Designing a nanobody against a helical face of an HPt domain

This site asks a binder to cover hydrophobic side chains and a glycine on neighbouring helices while also accommodating the charged and polar groups around them. The target is a histidine-containing phosphotransfer (HPt) domain-containing protein from Rhodobacterales, possibly just one domain of it, and the binder is a 119-residue nanobody. All structures and outcomes here come from computation, not measurement.

Target sequence: MIDWDHIDQLRQELGRNEFLHVVTLFLDEVQEAFDRLKRATDAGQLRSDLHFLKGAALNLGFRDLAAKCRTDEAMLAAGRSDAVDLASIIDCFTRSRSAFLSGLDQRGETLPGAPAPGR

Starting nanobody: EVQLQESGGGLVQAGGSLRLSCAASGRLFLVIYIGWFRQAPGKEREFVAEIDAIEGYEYYADSVKGRFTISRDNAKNTVYLQMNSLKPEDTAVYYCAAQSPVSPDNYYWGQGTQVTVSS

A model of the two together, with the target as the first chain:
């Protein structure tokens, strides 16, 4: 679900404060993209948002989310907008975000202003 | 805070080849995709090719598939566009572009390099 080797390398390269700042920015932008996806009315907008989500998911190490976005982007390119499963992508993001925040907490990292997961 | 410098543009005969380079610098961890757009006189800027920052997944416009190849050298932070079998229709200003969720228009842009394909 989460590529922790990638995340650990990013943290090592950036240092703690910059790493937490970048992760917070990406999570916020991903949430905004999901809000747009829920309102999308045409295949072009949906494809654009899925493409953005794939790129951002890779940077966050959300490998399962990136794979789902890639599959659905390919289906849109083939004219199969009916095959896109938005609920499945949203569920994958929700589970990935929860696993990511829990994994950060176990590593002694807590995002600024984020509530404690499940507590 | 991503800077992009293109090079490699010029005049070439139809059927010829050119290789464009884009040297990237600054806060490159903010980049989710990097690649190329082009703009012919009197036309809108259009996508050409891009590569994701993590897995190196390549994307191409249909008009250039099989003729253009995008690649990157991570050690040099440089992205290349190898353009083969050039056509007069490929004449345009080519822009390096880096997609980031934190840039003003979701993109950082280079200044452009002219490619002219004579018949």
């Amino acid at each position: 679900m989460i590529d922790w080797d990638h995340i650990d390398q990013l943290r090592q390269e950036l240092g703690r404060n910059e790493f937490l700042h970048v992760v917070t920015l990406f999570l916020d932008e991903v949430q905004e993209a999901f809000d747009r996806l829920k309102r999308a009315t045409d295949a072009g907008q949906l494809r654009s948002d899925l493409h953005f989500l794939k790129g951002a998911a890779l940077n966050l190490g959300f490998r399962d989310l990136a794979a789902k976005c890639r599959t659905d982007e390919a289906m849109l390119a083939a004219g199969r907008s009916d095959a896109v499963d938005l609920a499945s992508i949203i569920d994958c993001f929700t589970r990935s975000r929860s696993a990511f925040l829990s994994g950060l907490d176990q590593r002694g990292e807590t995002l600024p202003g984020a509530p404690a997961p499940g507590r | 805070e991503v800077q992009l410098q293109e090079s490699g543009g010029g005049l070439v005969q139809a059927g010829g080849s050119l290789r464009l380079s884009c040297a990237a610098s600054g806060r490159l961890f903010l980049v989710i995709y990097i690649g190329w757009f082009r703009q012919a006189p009197g036309k809108e800027r259009e996508f050409v090719a891009e590569i994701d920052a993590i897995e190196g997944y390549e994307y191409y416009a249909d008009s250039v598939k099989g003729r253009f190849t995008i690649s990157r050298d991570n050690a040099k932070n440089t992205v290349y566009l190898q353009m083969n079998s050039l056509k007069p229709e490929d004449t345009a200003v080519y822009y390096c572009a880096a997609q980031s969720p934190v840039s003003p228009d979701n993109y950082y842009w280079g200044q452009g390099t002219q490619v002219t394909v004579s018949s």

Numbering runs sequentially along each chain, without an antibody scheme. At the start, CDR1 lies against target Leu10, Leu14, Val22, Phe26, Phe52 and Gly55. CDR2 meets target His51, Lys54, Leu58 and Arg70, and CDR3 reaches the area around target Leu25 and Glu29. Each step mutates the best design so far, called the reference.

Step 1. With the starting design as the baseline, glutamate 50 to alanine plus glutamate 55 to tyrosine sharply lowers predicted affinity. Binder Glu50 normally hydrogen-bonds to target His51, while Glu55 rests on target Leu58 and pairs with Arg70. The variant cannot be placed reliably, so the loss of these polar contacts is only a plausible explanation.

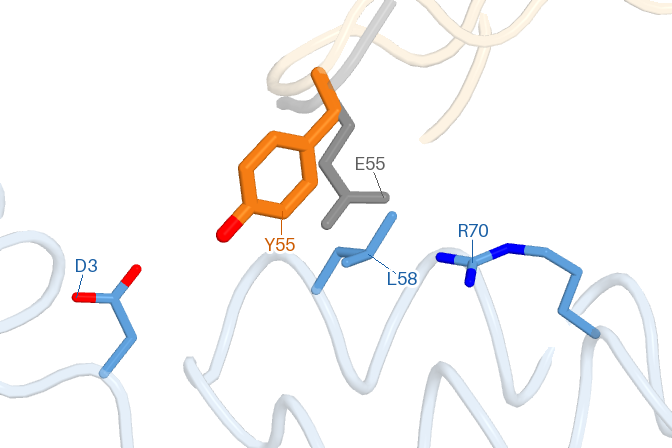
Glutamate 55 to tyrosine, overlaid on the earlier pose, with the old side chain gray, the new one orange and target Asp3, Leu58 and Arg70 blue. Each close-up shows one of several predicted models, with close polar atoms joined by dashes; the text follows the consensus of the predictions, so the two can differ.

Step 2. Take phenylalanine 29 to tyrosine with tyrosine 107 to histidine: this variant is predicted to bind better. Binder Tyr29 keeps the packing on target Leu14 and Val22, leaves Leu10, and gains packing and a hydrogen bond with Glu18. Position 107 makes no consistent contact either way, and binder Val31 and Ile32 lose interactions with target Asn59. The new hydroxyl probably helps, though it is not tested alone. Both mutations enter the reference.

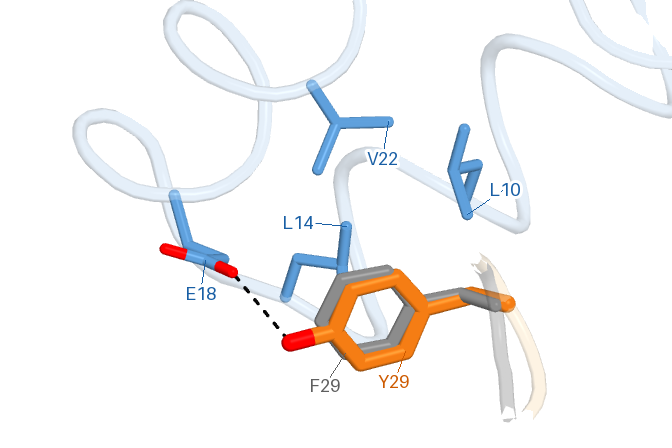
Phenylalanine 29 to tyrosine beside target Leu10, Leu14, Glu18 and Val22.

Step 3. For valine 31 to isoleucine, modelled binding stays about the same. Either side chain only grazes target Asn59, so the extra carbon appears to find little to cover. The reference keeps valine.

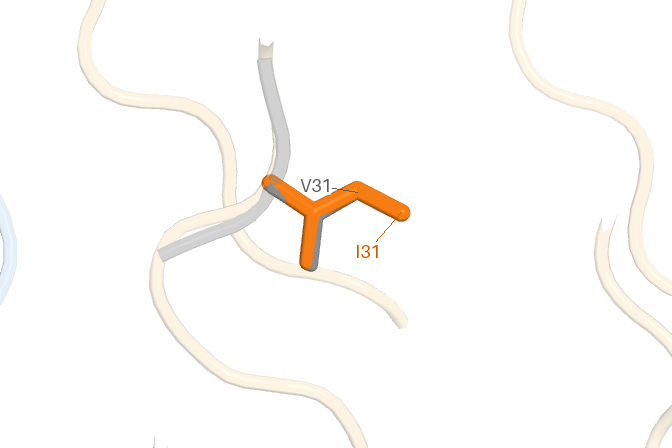
Valine 31 to isoleucine, with no target residue near enough to draw.

Step 4. The verdict on tyrosine 29 to arginine, tyrosine 33 to phenylalanine, aspartate 52 to asparagine and tyrosine 59 to histidine: predicted affinity falls far below the reference. The original residues hydrogen-bond to target Glu18, the backbone of His51 and Gly55, and Lys54, which also forms a salt bridge with binder Asp52. No trustworthy pose emerges, and the cost cannot be divided among the mutations.

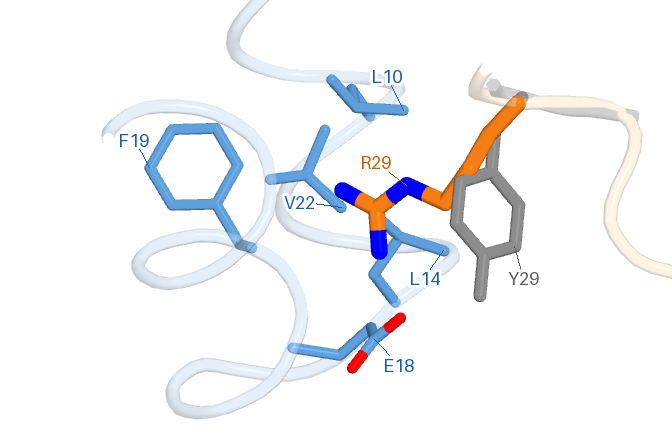
Tyrosine 29 to arginine, overlaid on the earlier pose near target Leu14, Glu18 and Val22.

Step 5. Against the reference, tyrosine 33 to asparagine greatly lowers computed affinity. Binder Tyr33 lies on target His51 and Gly55 and hydrogen-bonds to their backbone. A glycine leaves room for a ring to approach a helix closely, and asparagine is probably too short to do the same job. The variant's own placement is uncertain.

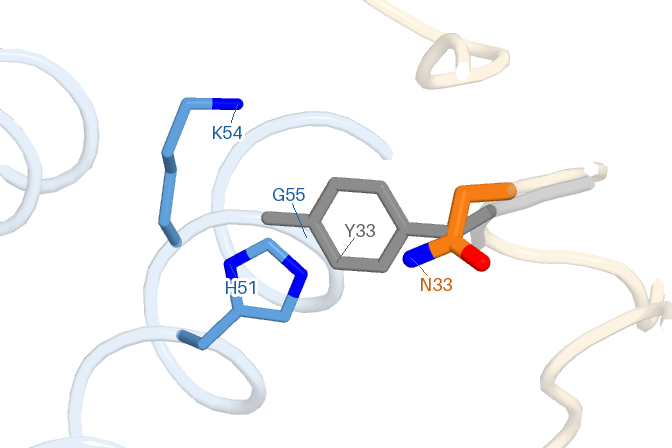
Tyrosine 33 to asparagine, overlaid on the earlier pose near target His51, Lys54 and Gly55.

Step 6. Consider tyrosine 29 to leucine, leucine 30 to arginine, isoleucine 32 to threonine and tyrosine 33 to lysine: this variant is predicted to bind far worse. In the reference, this stretch covers a largely nonpolar surface that includes target Val22, Phe26, Phe52 and Gly55. Charged and polar replacements probably suit it poorly, but there is no dependable pose, and losing binder Tyr33 could be enough.

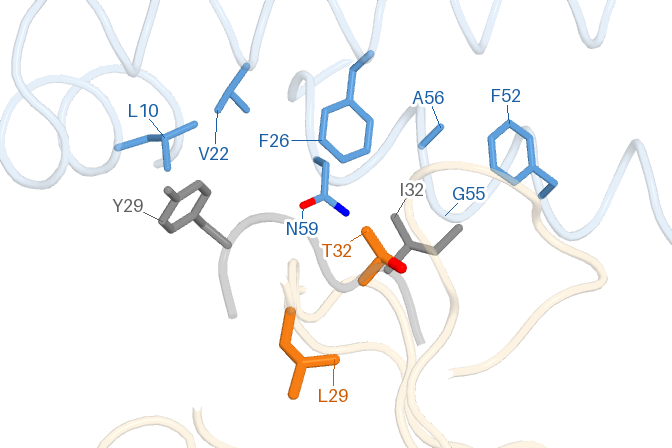
Isoleucine 32 to threonine and tyrosine 29 to leucine, overlaid on the earlier pose near target Val22, Phe26 and Phe52.

Step 7. For tyrosine 33 to phenylalanine with tyrosine 57 to histidine, binding is expected to deteriorate. Binder Phe33 still lies on target His51 and Gly55 and adds Lys54, but has no hydroxyl for the backbone hydrogen bonds. Binder His57 stays against target Arg70, while binder Asp52 loses its salt bridge to target Lys54. The missing hydroxyl at 33 is a likely cause, though not an isolated one.

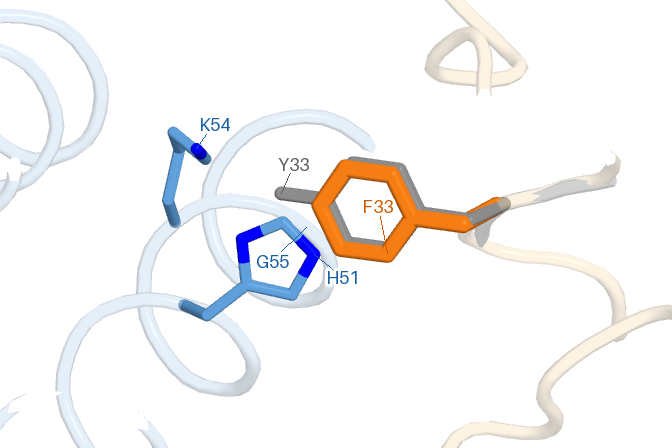
Tyrosine 33 to phenylalanine beside target His51, Lys54 and Gly55.

Step 8. The result for tyrosine 57 to valine: predicted affinity is roughly retained. Valine gives up the ring's contact with target Arg70, which suggests that this packing contributes little. Tyrosine stays in the reference.

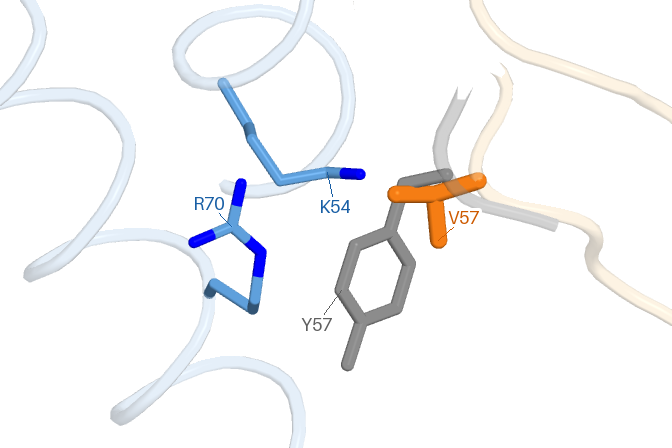
Tyrosine 57 to valine near target Lys54 and Arg70.

Step 9. Relative to the reference, tyrosine 33 to arginine plus isoleucine 54 to phenylalanine steeply lowers predicted affinity. Binder Ile54 normally sits against target Leu58 and Asn59, and a ring might crowd them. Arginine, meanwhile, substitutes a flexible cation for the ring over target Gly55. Without a credible bound arrangement, both explanations remain guesses.

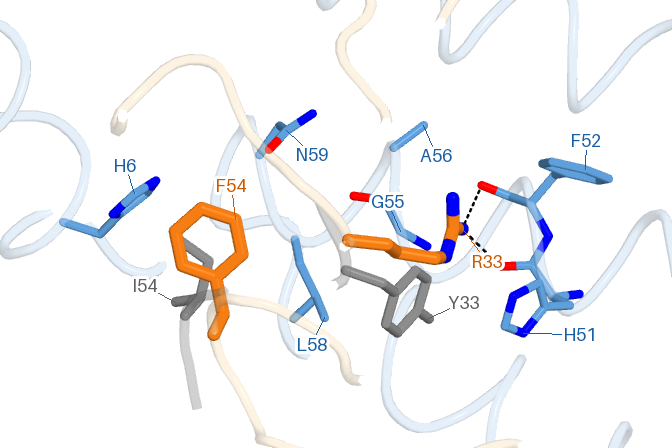
Tyrosine 33 to arginine and isoleucine 54 to phenylalanine near target His51, Gly55, Leu58 and Asn59.

Step 10. Here is how arginine 27 to aspartate with tyrosine 29 to lysine fares: it is predicted to bind far worse. Binder Lys29 gains target Leu10 and a salt bridge to Glu13 but abandons Glu18 and Val22, and binder position 27 loses its faint contact with target Glu18. Contacts also shift elsewhere, with binder Asp52 leaving target Lys54 and Leu58. A new ion pair apparently cannot offset these losses.

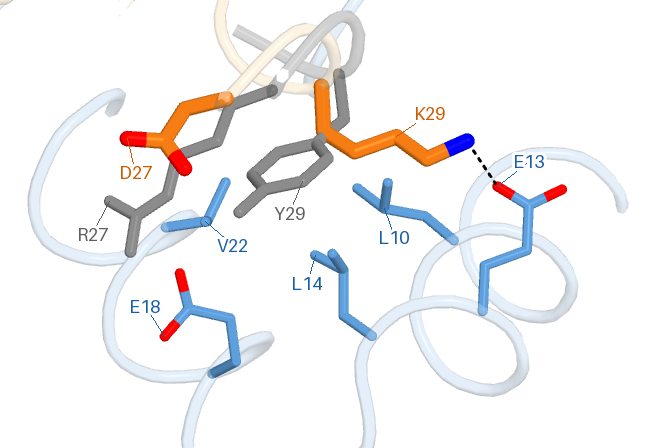
Tyrosine 29 to lysine and arginine 27 to aspartate near target Glu13, Leu14, Glu18 and Val22.

Step 11. For tyrosine 29 to phenylalanine, tyrosine 33 to arginine, tyrosine 57 to asparagine and tyrosine 59 to arginine, computed binding deteriorates severely. The mutations remove tyrosines that hydrogen-bond to target Glu18, Lys54 and the backbone of His51 and Gly55. The complex is too uncertain to read new contacts from, as with every variant so far that lacks a ring at binder position 33.

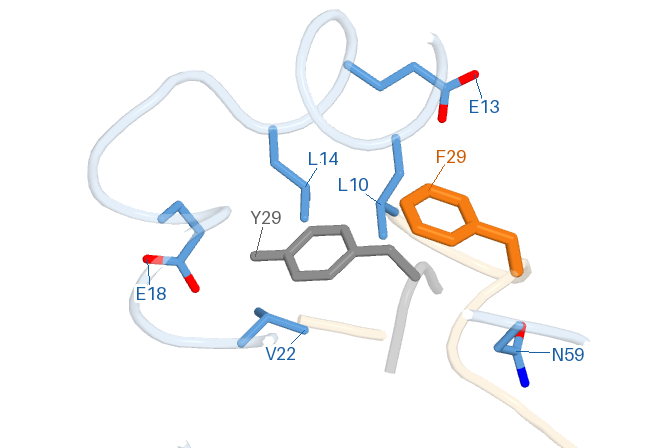
Tyrosine 29 to phenylalanine near target Leu10, Leu14, Glu18 and Val22.

Step 12. The verdict on valine 31 to asparagine: predicted affinity is greatly diminished. Valine's slight contact with target Asn59 hardly explains that. However, binder Tyr29 also loses its packing on target Glu18, and binder Ile32 leaves target Phe26 and Phe52. Since isoleucine is tolerated here, a branched hydrophobic residue may hold CDR1 in shape for its neighbours.

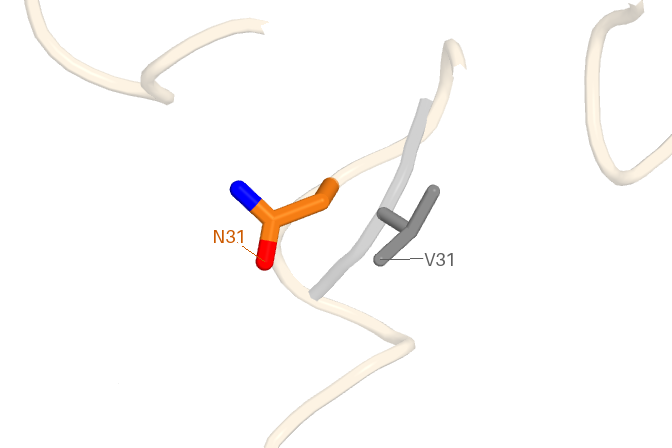
Valine 31 to asparagine, with no target residue within drawing distance.

Step 13. With the reference as the baseline, isoleucine 32 to phenylalanine raises predicted affinity. The ring keeps the contacts with target Phe26, Phe52 and Gly55 and extends to Ala56 and Asn59. A larger hydrophobic side chain seems to fill this aromatic-lined patch more completely. Phe32 joins Tyr29 and His107 in the reference.

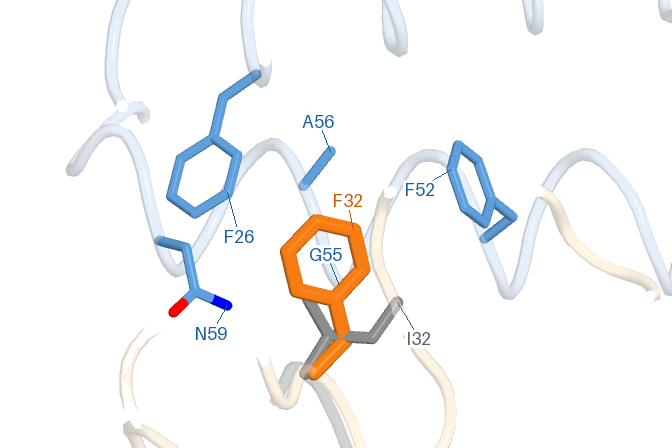
Isoleucine 32 to phenylalanine among target Phe26, Phe52, Gly55, Ala56 and Asn59.

Step 14. Take aspartate 52 to glutamate with tyrosine 59 to phenylalanine: this variant is predicted to bind much worse. In the current reference, binder Tyr59 lies against target His51 and Glu73 and hydrogen-bonds to Lys54 and Glu73, whereas phenylalanine merely brushes Lys54. Binder Glu52 keeps target Lys54 and Leu58 and even adds a salt bridge to Arg70. The cost could lie in the lost tyrosine contacts, in accommodating a longer acid, or both.

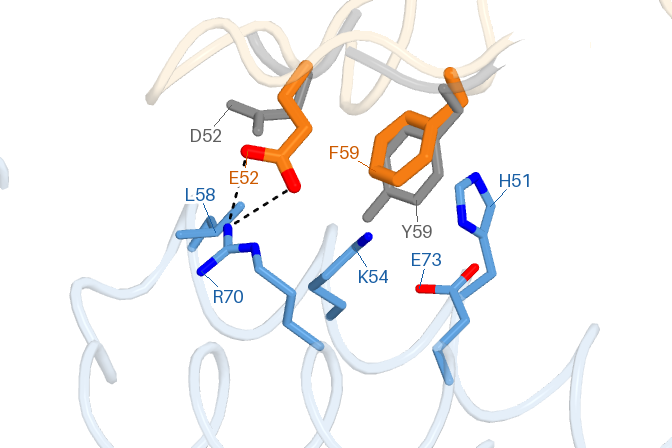
Tyrosine 59 to phenylalanine and aspartate 52 to glutamate near target His51, Lys54, Arg70 and Glu73.

Step 15. For tyrosine 57 to phenylalanine, tyrosine 59 to leucine, proline 101 to valine and serine 103 to phenylalanine, binding is expected to weaken. Binder Val101 adds target Leu25 to proline's contacts with Phe26 and Glu29, but binder positions 57 and 59 disengage and Phe103 finds no stable partner. Binder Tyr29 also loses packing on target Glu18, and binder Asp52 its salt bridge. No single mutation can be blamed.

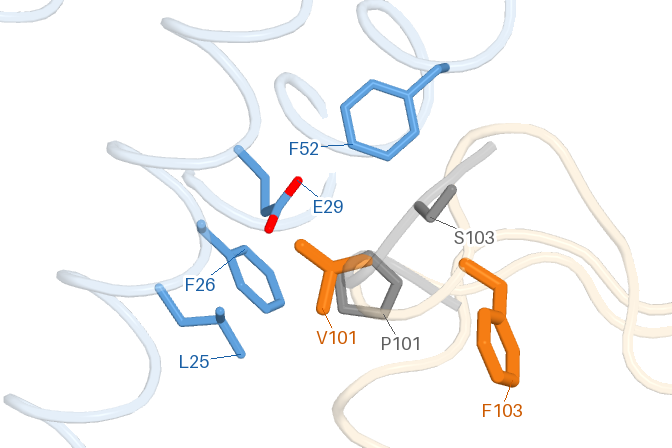
Proline 101 to valine and serine 103 to phenylalanine near target Leu25, Phe26, Glu29 and Phe52.

Step 16. The result for tyrosine 33 to isoleucine: computed affinity drops far below the reference. No convincing pose is found. Hydrophobicity alone seems insufficient over target His51 and Gly55, where tyrosine offers both a flat ring and a hydroxyl for the backbone.

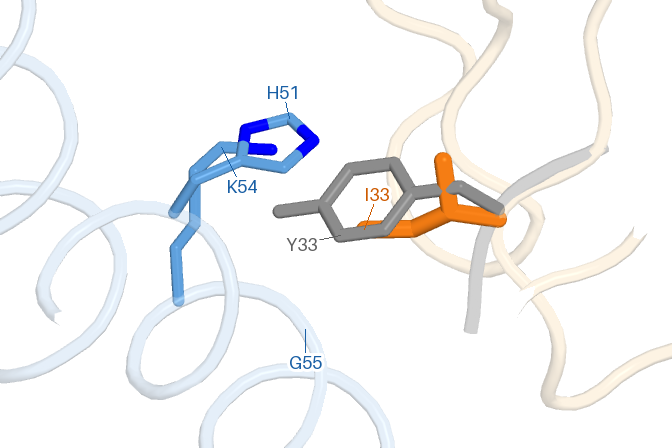
Tyrosine 33 to isoleucine, overlaid on the earlier pose near target His51, Lys54 and Gly55.

Step 17. Against the reference, tyrosine 59 to isoleucine keeps predicted affinity near baseline. The hydrogen bonds to target Lys54 and Glu73 disappear, as does binder Asp52's salt bridge. Perhaps in compensation, binder Tyr33 contacts target Lys54 and binder Gln99 hydrogen-bonds to target His51. Tyr59 stays in the reference but looks replaceable, which turns suspicion in step 14 toward Glu52 without settling it.

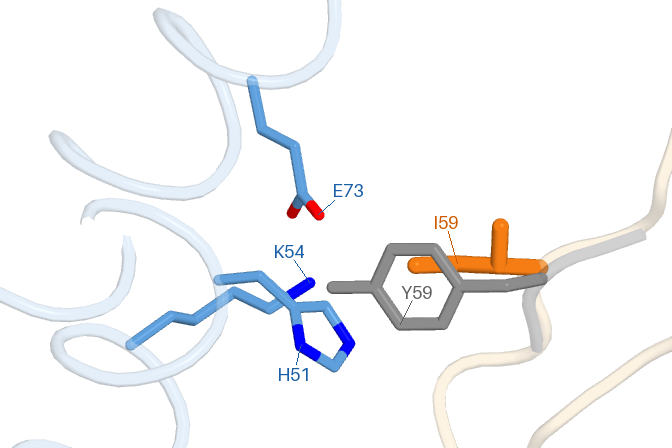
Tyrosine 59 to isoleucine near target His51, Lys54 and Glu73.

Step 18. Consider leucine 28 to threonine, phenylalanine 32 to methionine, alanine 53 to threonine and proline 104 to arginine: this variant is predicted to bind better. Where proline has no regular partner, binder Arg104 forms salt bridges with target Glu29 and Glu32 and leans on Phe52, despite the nearby positive charge of target Arg36. Binder Met32 keeps the ring's contacts except target Asn59, binder Pro101 gains target Leu25, and neither threonine engages steadily. The arginine is an attractive explanation, but it is not tested alone. All four mutations are kept.

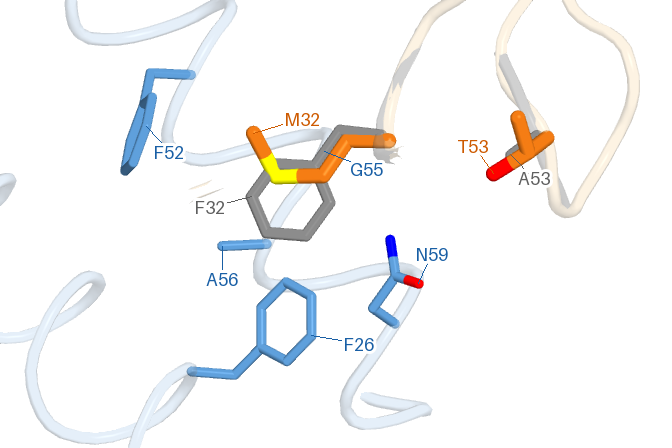
Phenylalanine 32 to methionine and alanine 53 to threonine, with target Phe26, Phe52, Gly55, Ala56 and Asn59.

The step 18 design is the best overall, with a confidently modelled interface and far better predicted binding than the start. It differs from the start by Thr28, Tyr29, Met32, Thr53, Arg104 and His107.

Final nanobody: EVQLQESGGGLVQAGGSLRLSCAASGRTYLVMYIGWFRQAPGKEREFVAEIDTIEGYEYYADSVKGRFTISRDNAKNTVYLQMNSLKPEDTAVYYCAAQSPVSRDNHYWGQGTQVTVSS

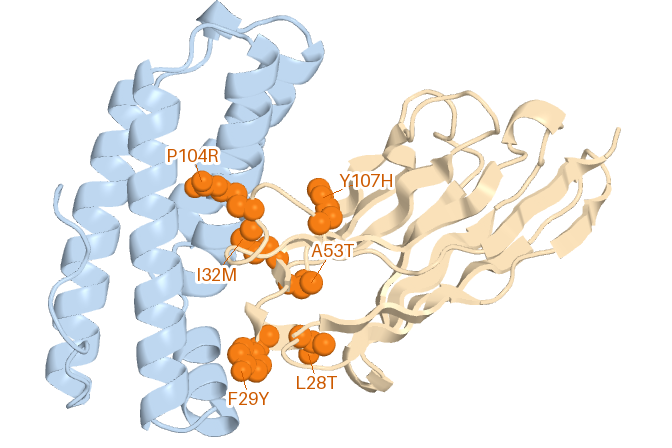
The final complex, with the target pale blue, the binder pale orange and side chains that differ from the start as orange spheres.

The predictions favor an interface built around CDR1. Binder position 33 wants tyrosine, with its ring over target His51 and Gly55 and its hydroxyl at their backbone. Position 32 suits a large hydrophobic residue, phenylalanine or methionine, against target Phe26 and Phe52. Position 29 does well with a tyrosine that covers target Leu14 and Val22 while reaching Glu18, and position 31 with valine or isoleucine, probably for loop support.

Around that core, the favored designs keep binder Glu50, Asp52 and Glu55 facing target His51, Lys54 and Arg70, and the best adds binder Arg104 opposite target Glu29 and Glu32, although all of these are tested only in combinations. Binder positions 57 and 59 are more forgiving, accepting valine and isoleucine respectively. The predictions argue against replacing Tyr33, putting polar or charged residues into the hydrophobic part of CDR1, or assuming that an extra salt bridge will pay for lost packing.